# Mutating a minibinder against TcpC

The target is the conjugative transposon protein TcpC from Robinsoniella sp. RHS.

Target sequence: MEYALKADQPDASTMVTDETSSKEIYSFLETFFKFMATGTTEELRYYTKSEVESLKGIYEFIRLDNVAIYQEKEGYQVFTDVWMQDVSTKAEILMQTSVTLVREQDRYVVSEINYGNGGIK

Starting binder sequence: MRRYVRYLEAELVPVDGYFELYIYLIAGDGKGHRFRVRFKADVTLESFERAIKHLLRFFVKEGFLPEEDLPKYLDIMLEMFLEERRELERRRRR

Here is the predicted structure of the unmutated complex.
């Protein structure tokens, strides 16, 4: 069964191209993945409704690549390549990630994260 | 959460200045997941093994693998690494 070959992309007309919104979402996601890598699970809960756990400093966040943001009815769907580094070995790990963001009380919260649909192209 | 893989494919490819390990897995819920691990070309066996152990423990935490399967996948990926090193040595001699 082939899952990656049939991954649906959101409609291109919903792509967020506004520089202000894109930078705001990018900055939030950097913060989120930094806490995912080296924060505590309790700290991470502030930013997410999902059941993702902290990686407890085994990895360090490096950067996001190929960020693509799409407007949804109640938030955003974001595709990105998340680079992490194994602190002890320096190996670099790419996680092809999709993130569902919702906006609550004028801030972003991650409602879902998956590792099967990273940055588009 | 328990979503043990139905399928896991791994490929180790030498790239200019690096080895890249490509991993594609299909979890028990039918969703596909992709990971890539980049190692410097001079990575030692010990360093490669440690990085793979960390990755496989991450997979266990994510529910992709039961803990008891970790030694099996580790052995497979170590064999891939050793095979790639032997093949690279063969090509340098020719």
């Amino acid at each position: 069964m082939e899952y990656a070959l049939k991954a649906d992309q959101p409609d291109a007309s919903t792509m967020v191209t506004d520089e202000t919104s894109s930078k705001e979402i990018y900055s939030f996601l950097e913060t989120f993945f930094k806490f995912m890598a080296t924060g505590t699970t309790e700290e991470l809960r502030y930013y997410t409704k999902s059941e993702v756990e902290s990686l407890k400093g085994i990895y360090e966040f490096i950067r996001l690549d190929n960020v693509a943001i799409y407007q949804e009815k109640e938030g955003y769907q974001v595709f990105t390549d998340v680079w992490m580094q194994d602190v002890s070995t320096k190996a670099e790990i790419l996680m092809q990630t999709s993130v569902t963001l919702v906006r609550e009380q004028d801030r972003y919260v991650v409602s879902e994260i998956n590792y099967g649909n990273g940055g588009i192209k | 959460m328990r979503r043990y893989v139905r399928y896991l494919e791994a490929e180790l490819v030498p790239v200019d200045g690096y080895f890249e390990l490509y991993i594609y897995l299909i979890a028990g819920d039918g969703k596909g997941h992709r990971f890539r691990v980049r190692f410097k070309a001079d990575v030692t066996l010990e360093s490669f093994e440690r990085a793979i152990k960390h990755l496989l423990r991450f997979f266990v935490k994510e529910g992709f693998l039961p803990e008891e399967d970790l030694p099996k996948y580790l052995d497979i990926m170590l064999e891939m690494f050793l095979e790639e090193r032997r093949e690279l040595e063969r090509r340098r001699r020719r």

Every structure and binding outcome described here comes from computation rather than experiment.

## Trial 1: K61R

Binder K61, on helix 1, makes no steady contact with the target. Adding K61R should make binding tighter, and this variant becomes the reference for later comparisons. R61 packs against target E53 and hydrogen-bonds to the backbone of E53 and S54, while binder R34 and F35 gain contacts with target G116. Arginine's broad guanidinium group probably reaches backbone carbonyls that lysine cannot hold steadily.

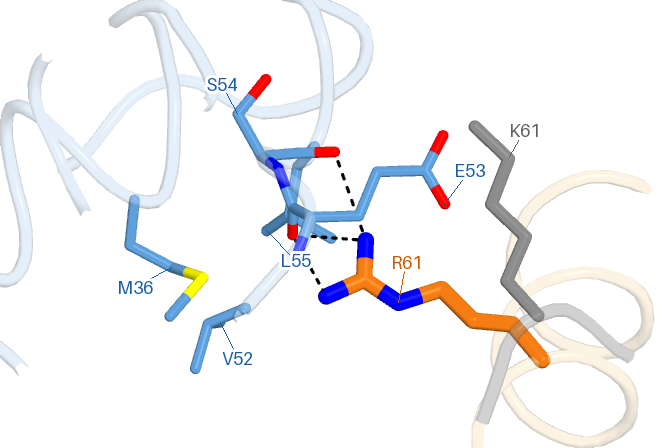
K61R near target E53, S54 and L55, with the old side chain gray, the new one orange and target residues blue. Each close-up shows one of several predicted models, with close polar atoms joined by dashes; the text counts only contacts that most of the models share.

## Trial 2: E62N

Binder E62, next along the helix, rests against target Y115. One would expect the E62N variant to bind about as tightly as the reference, which stays unchanged. N62 keeps the Y115 contact, suggesting that the charge is dispensable, although binder R61 loses its hydrogen bonds to the target backbone.

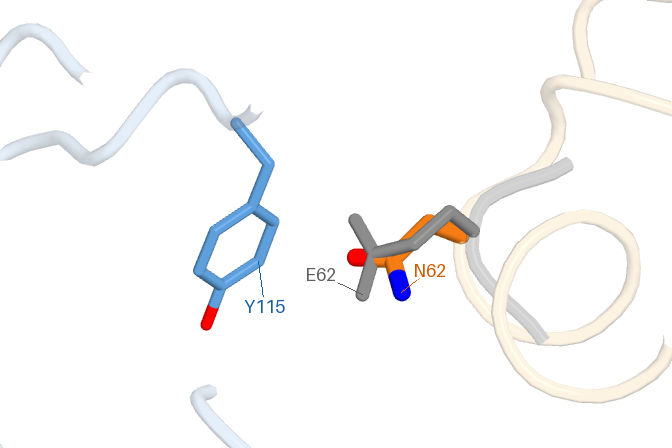
E62N beside target Y115.

## Trial 3: F35R

Binder F35, on strand 3, lies against target M95, Y115 and G116. F35R is predicted to be highly detrimental to binding and is discarded. R35 still touches M95 and Y115 and hydrogen-bonds to the Y115 backbone, but binder H33 and R34 lose hydrogen bonds. Placing a charge against this largely nonpolar patch is the likely cost.

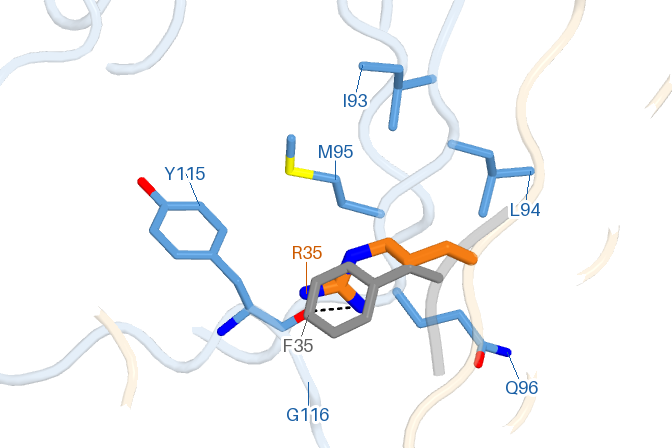
F35R near target M95, Y115 and G116.

## Trial 4: H33Y

Binder H33, on strand 3, hydrogen-bonds to the backbone of target Y115 and touches G116. Adding H33Y should make little difference to binding, so the reference stands. Y33 gives up the hydrogen bond but packs against target G116 and N117, plausibly an even exchange.

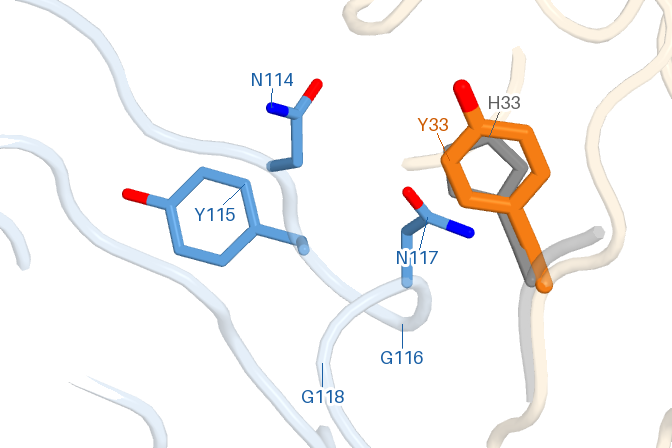
H33Y near target Y115, G116 and N117.

## Trial 5: V37F

Binder V37, on strand 3, contacts target I93. One would expect V37F to bind far more weakly than the reference, so valine stays. F37 still meets I93, but binder R34 and F35 lose their contacts with target G116. The ring may be too bulky for this space, disturbing the strand farther along.

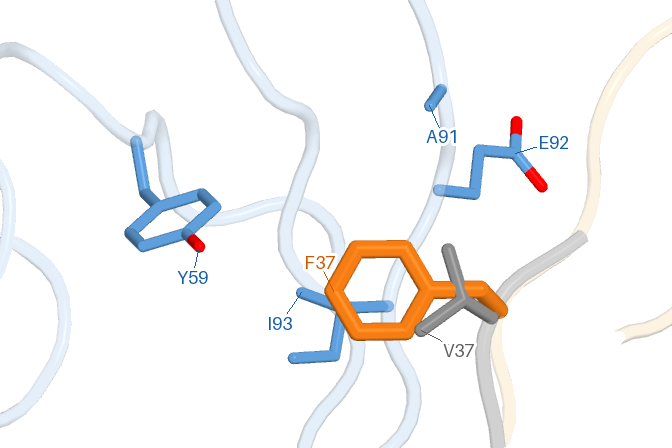
V37F near target Y59, A91 and I93.

## Trial 6: S47A

Binder S47, on helix 1, only grazes target T89. S47A is predicted to be neutral for binding and is not retained. A47 packs against T89, and the serine hydroxyl appears to contribute little.

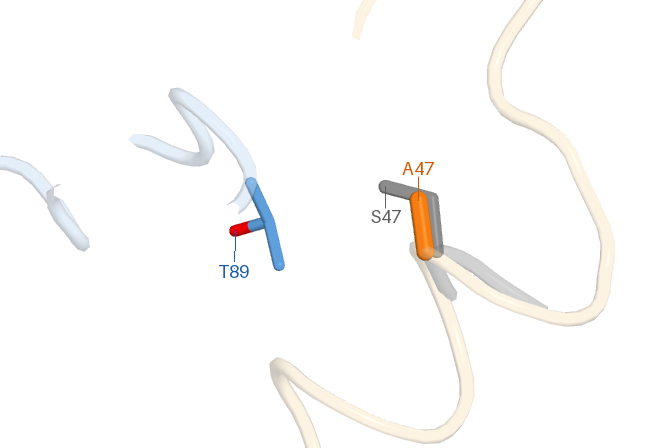
S47A beside target T89.

## Trial 7: R34P

The backbone of binder R34, on strand 3, hydrogen-bonds to that of target G116. Adding R34P should tighten binding, and it joins K61R in the reference. P34 loses that bond but nestles against target A4, G116 and N117, while binder H33 moves its hydrogen bond from the backbone of target Y115 to that of G116. Proline's compact ring probably supplies useful packing and may also steady the local backbone.

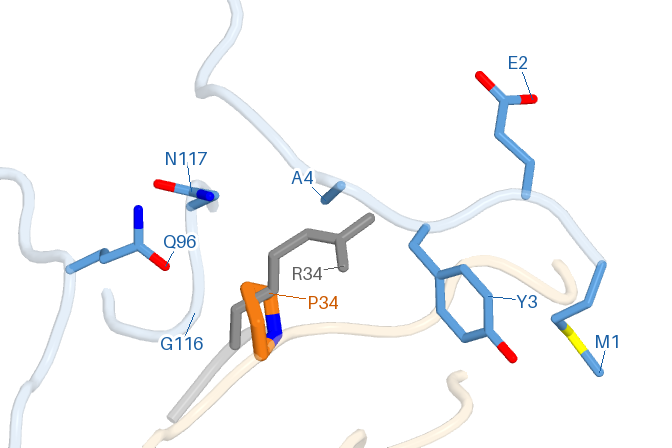
R34P near target A4, G116 and N117.

## Trial 8: R2Y

Binder R2 sits in a loop without lasting target contact. One would expect R2Y to bind about as tightly as the reference, which is kept. Y2 also stays clear of the target, the likely explanation. Elsewhere, contacts with target G116 give way to others with N117 and T89.

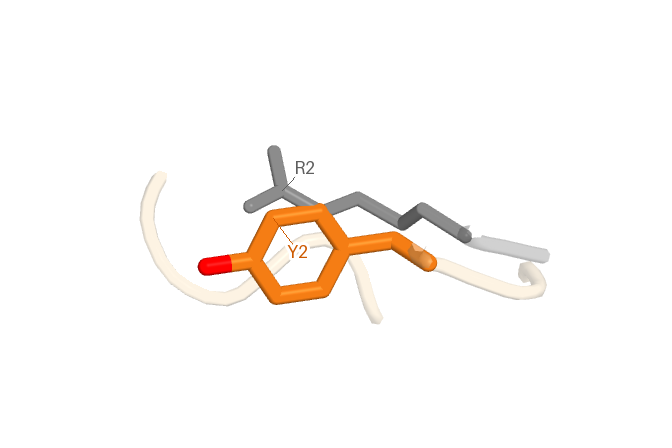
R2Y, with no target residue close enough to be drawn.

## Trial 9: F58R

Binder F58, on helix 1, packs against target L55, M95 and Y115. F58R is predicted to be highly detrimental to binding and is dropped. R58 touches and hydrogen-bonds to Y115 but loses the other partners, and the binder shifts on the target. A polar bond apparently cannot replace aromatic packing in this hydrophobic cluster.

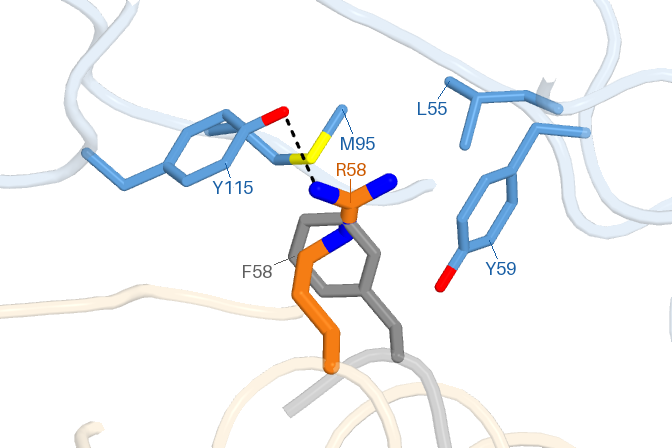
F58R among target L55, Y59, M95 and Y115.

## Trial 10: L55V

Binder L55, on helix 1, hydrogen-bonds through its backbone to target Y59. Adding L55V should leave binding much the same, and the reference holds. V55 keeps that bond, which needs no particular side chain. It also touches target I93, perhaps offsetting the loss of binder H54's bond to Y59.

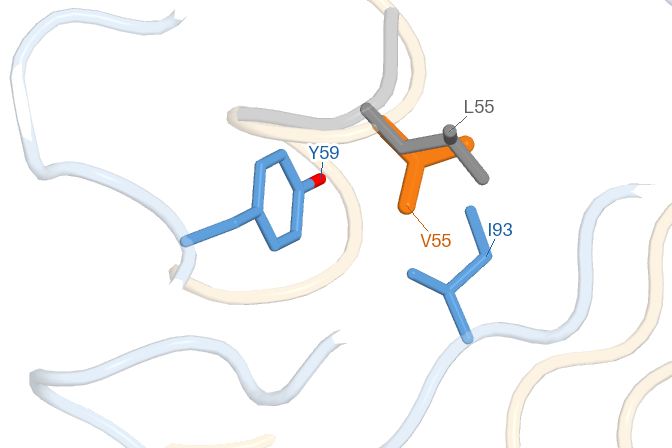
Binder L55V near target Y59 and I93.

## Trial 11: R38V

Binder R38, on strand 3, pairs backbone to backbone with target E92. One would expect R38V to match the reference in binding, and it is not adopted. V38 preserves the pairing and adds contact with target W83. The backbone probably matters more here than the side chain.

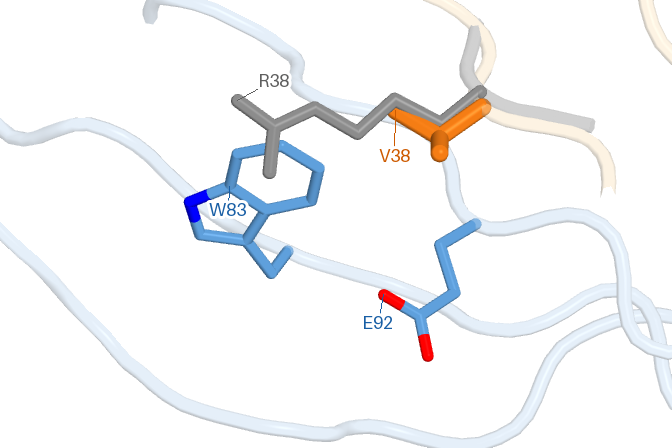
R38V near target W83 and E92.

## Trial 12: F39Y

Binder F39, on strand 3, rests on target A91. F39Y is predicted to be detrimental to binding, so phenylalanine stays. Y39 still rests on A91, and the contacts do not explain the loss. One possibility is that the added hydroxyl sheds water without finding a partner.

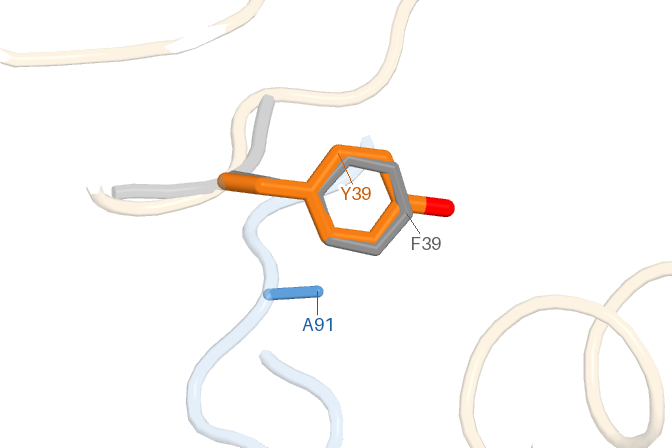
F39Y beside target A91.

## Trial 13: Y24H

Binder Y24, on strand 2, packs against target Y3. Adding Y24H should have little effect on binding, leaving the reference in place. H24 only brushes Y3, suggesting that close packing here contributes little.

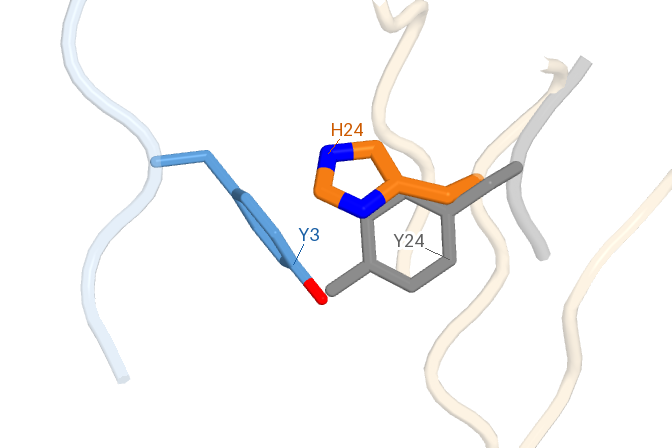
Y24H beside target Y3.

## Trial 14: F35D

In the reference, binder F35 still contacts target M95, Y115 and G116. One would expect the F35D variant to bind more weakly, and it is set aside. D35 hydrogen-bonds to the backbone of target Q96 but loses the ring's packing. Since both charges fare poorly here, the patch probably prefers a nonpolar partner.

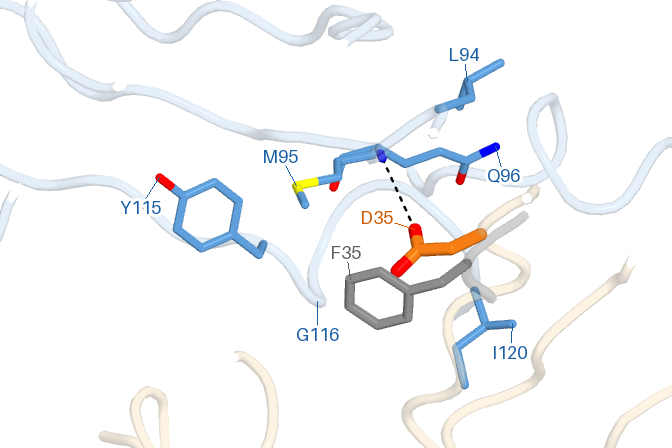
F35D near target M95, Q96, Y115 and G116.

## Trial 15: H54F

Binder H54, on helix 1, touches target I58 and hydrogen-bonds to D86 and, through its backbone, to Y59. H54F is predicted to be highly detrimental to binding and is rejected. F54 keeps only the I58 contact, and binder strand 3 loses contacts with target G116. Phenylalanine's ring cannot donate a hydrogen bond, which likely leaves the D86 carboxylate unsatisfied.

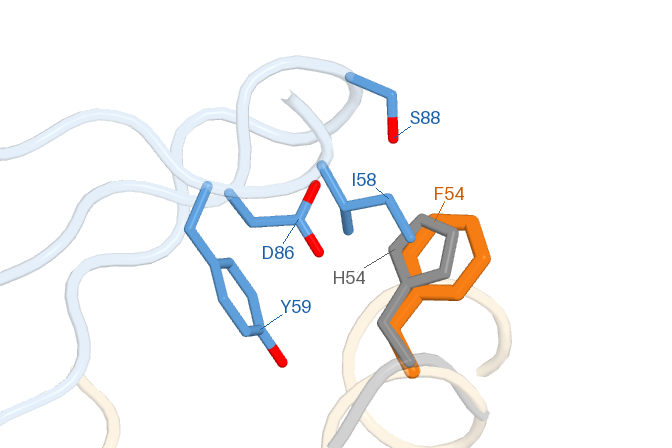
H54F near target I58, Y59 and D86.

## Trial 16: E62F

Binder E62 now only skims target Y115. Adding E62F should leave binding about the same, so the reference is unchanged. F62 packs against Y115 and the binder shifts, gaining contacts near its N terminus while losing others at Y24, H33 and P34. These changes may cancel, and as with E62N, the position seems tolerant.

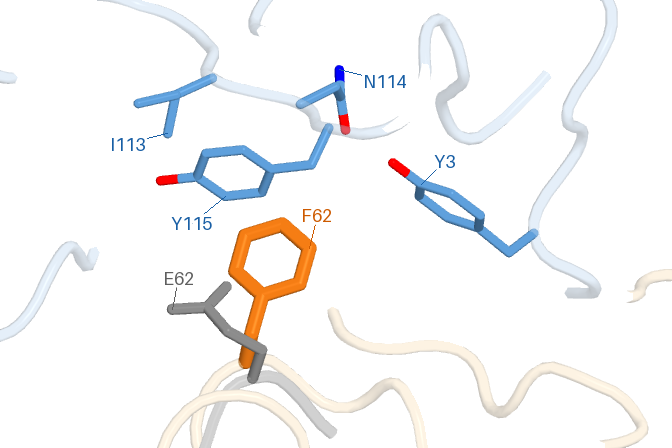
E62F near target Y3, I113, N114 and Y115.

## Trial 17: A51V

Binder A51, on helix 1, sits against target T89. One would expect A51V to bind more weakly than the reference, so alanine stays. V51 touches target D86 and A91 as well as T89, but binder H54 and L55 lose their backbone hydrogen bonds to target Y59. The branched side chain may wedge the helix out of position.

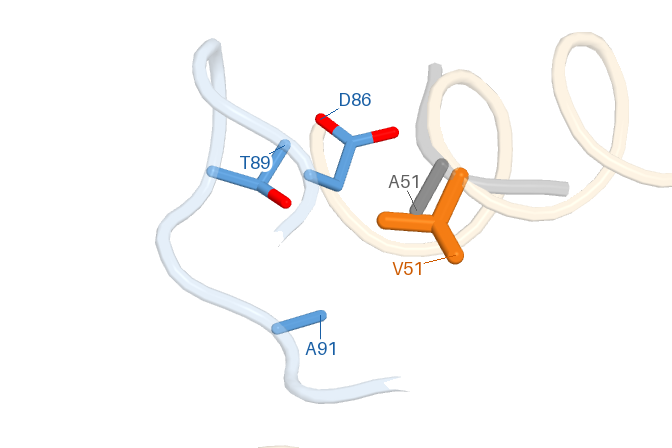
A51V near target D86, T89 and A91.

## The design with K61R and R34P

The best design overall carries K61R and R34P. It is predicted to bind more tightly than the starting binder, and its interface is modelled with confidence.

Final binder sequence: MRRYVRYLEAELVPVDGYFELYIYLIAGDGKGHPFRVRFKADVTLESFERAIKHLLRFFVREGFLPEEDLPKYLDIMLEMFLEERRELERRRRR

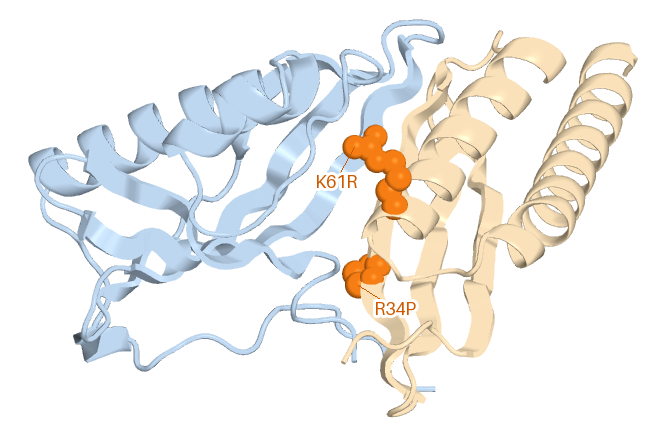
The final complex, with the target pale blue, the binder pale orange and the K61R and R34P side chains as orange spheres.

## What TcpC wants from a binder

The predictions favor a binder whose strand 3 pairs with the backbone of target E92 and L94 while helix 1 packs alongside. They favor phenylalanine at binder positions 35 and 58 against target M95 and Y115, and histidine at 54 to hydrogen-bond with target D86. Arginine at binder 61 reaches the target backbone around S54, and proline at 34 fits against target A4, G116 and N117.

They disfavor charge at binder position 35, arginine at 58, loss of the polar ring at 54, a hydroxyl on F39, and extra bulk at V37 or A51. Binder positions 2, 24, 33, 38, 47, 55 and 62 tolerate the mutations tried without predicted gain. A new contact is therefore no guarantee of tighter predicted binding, especially when it displaces existing packing or hydrogen bonds.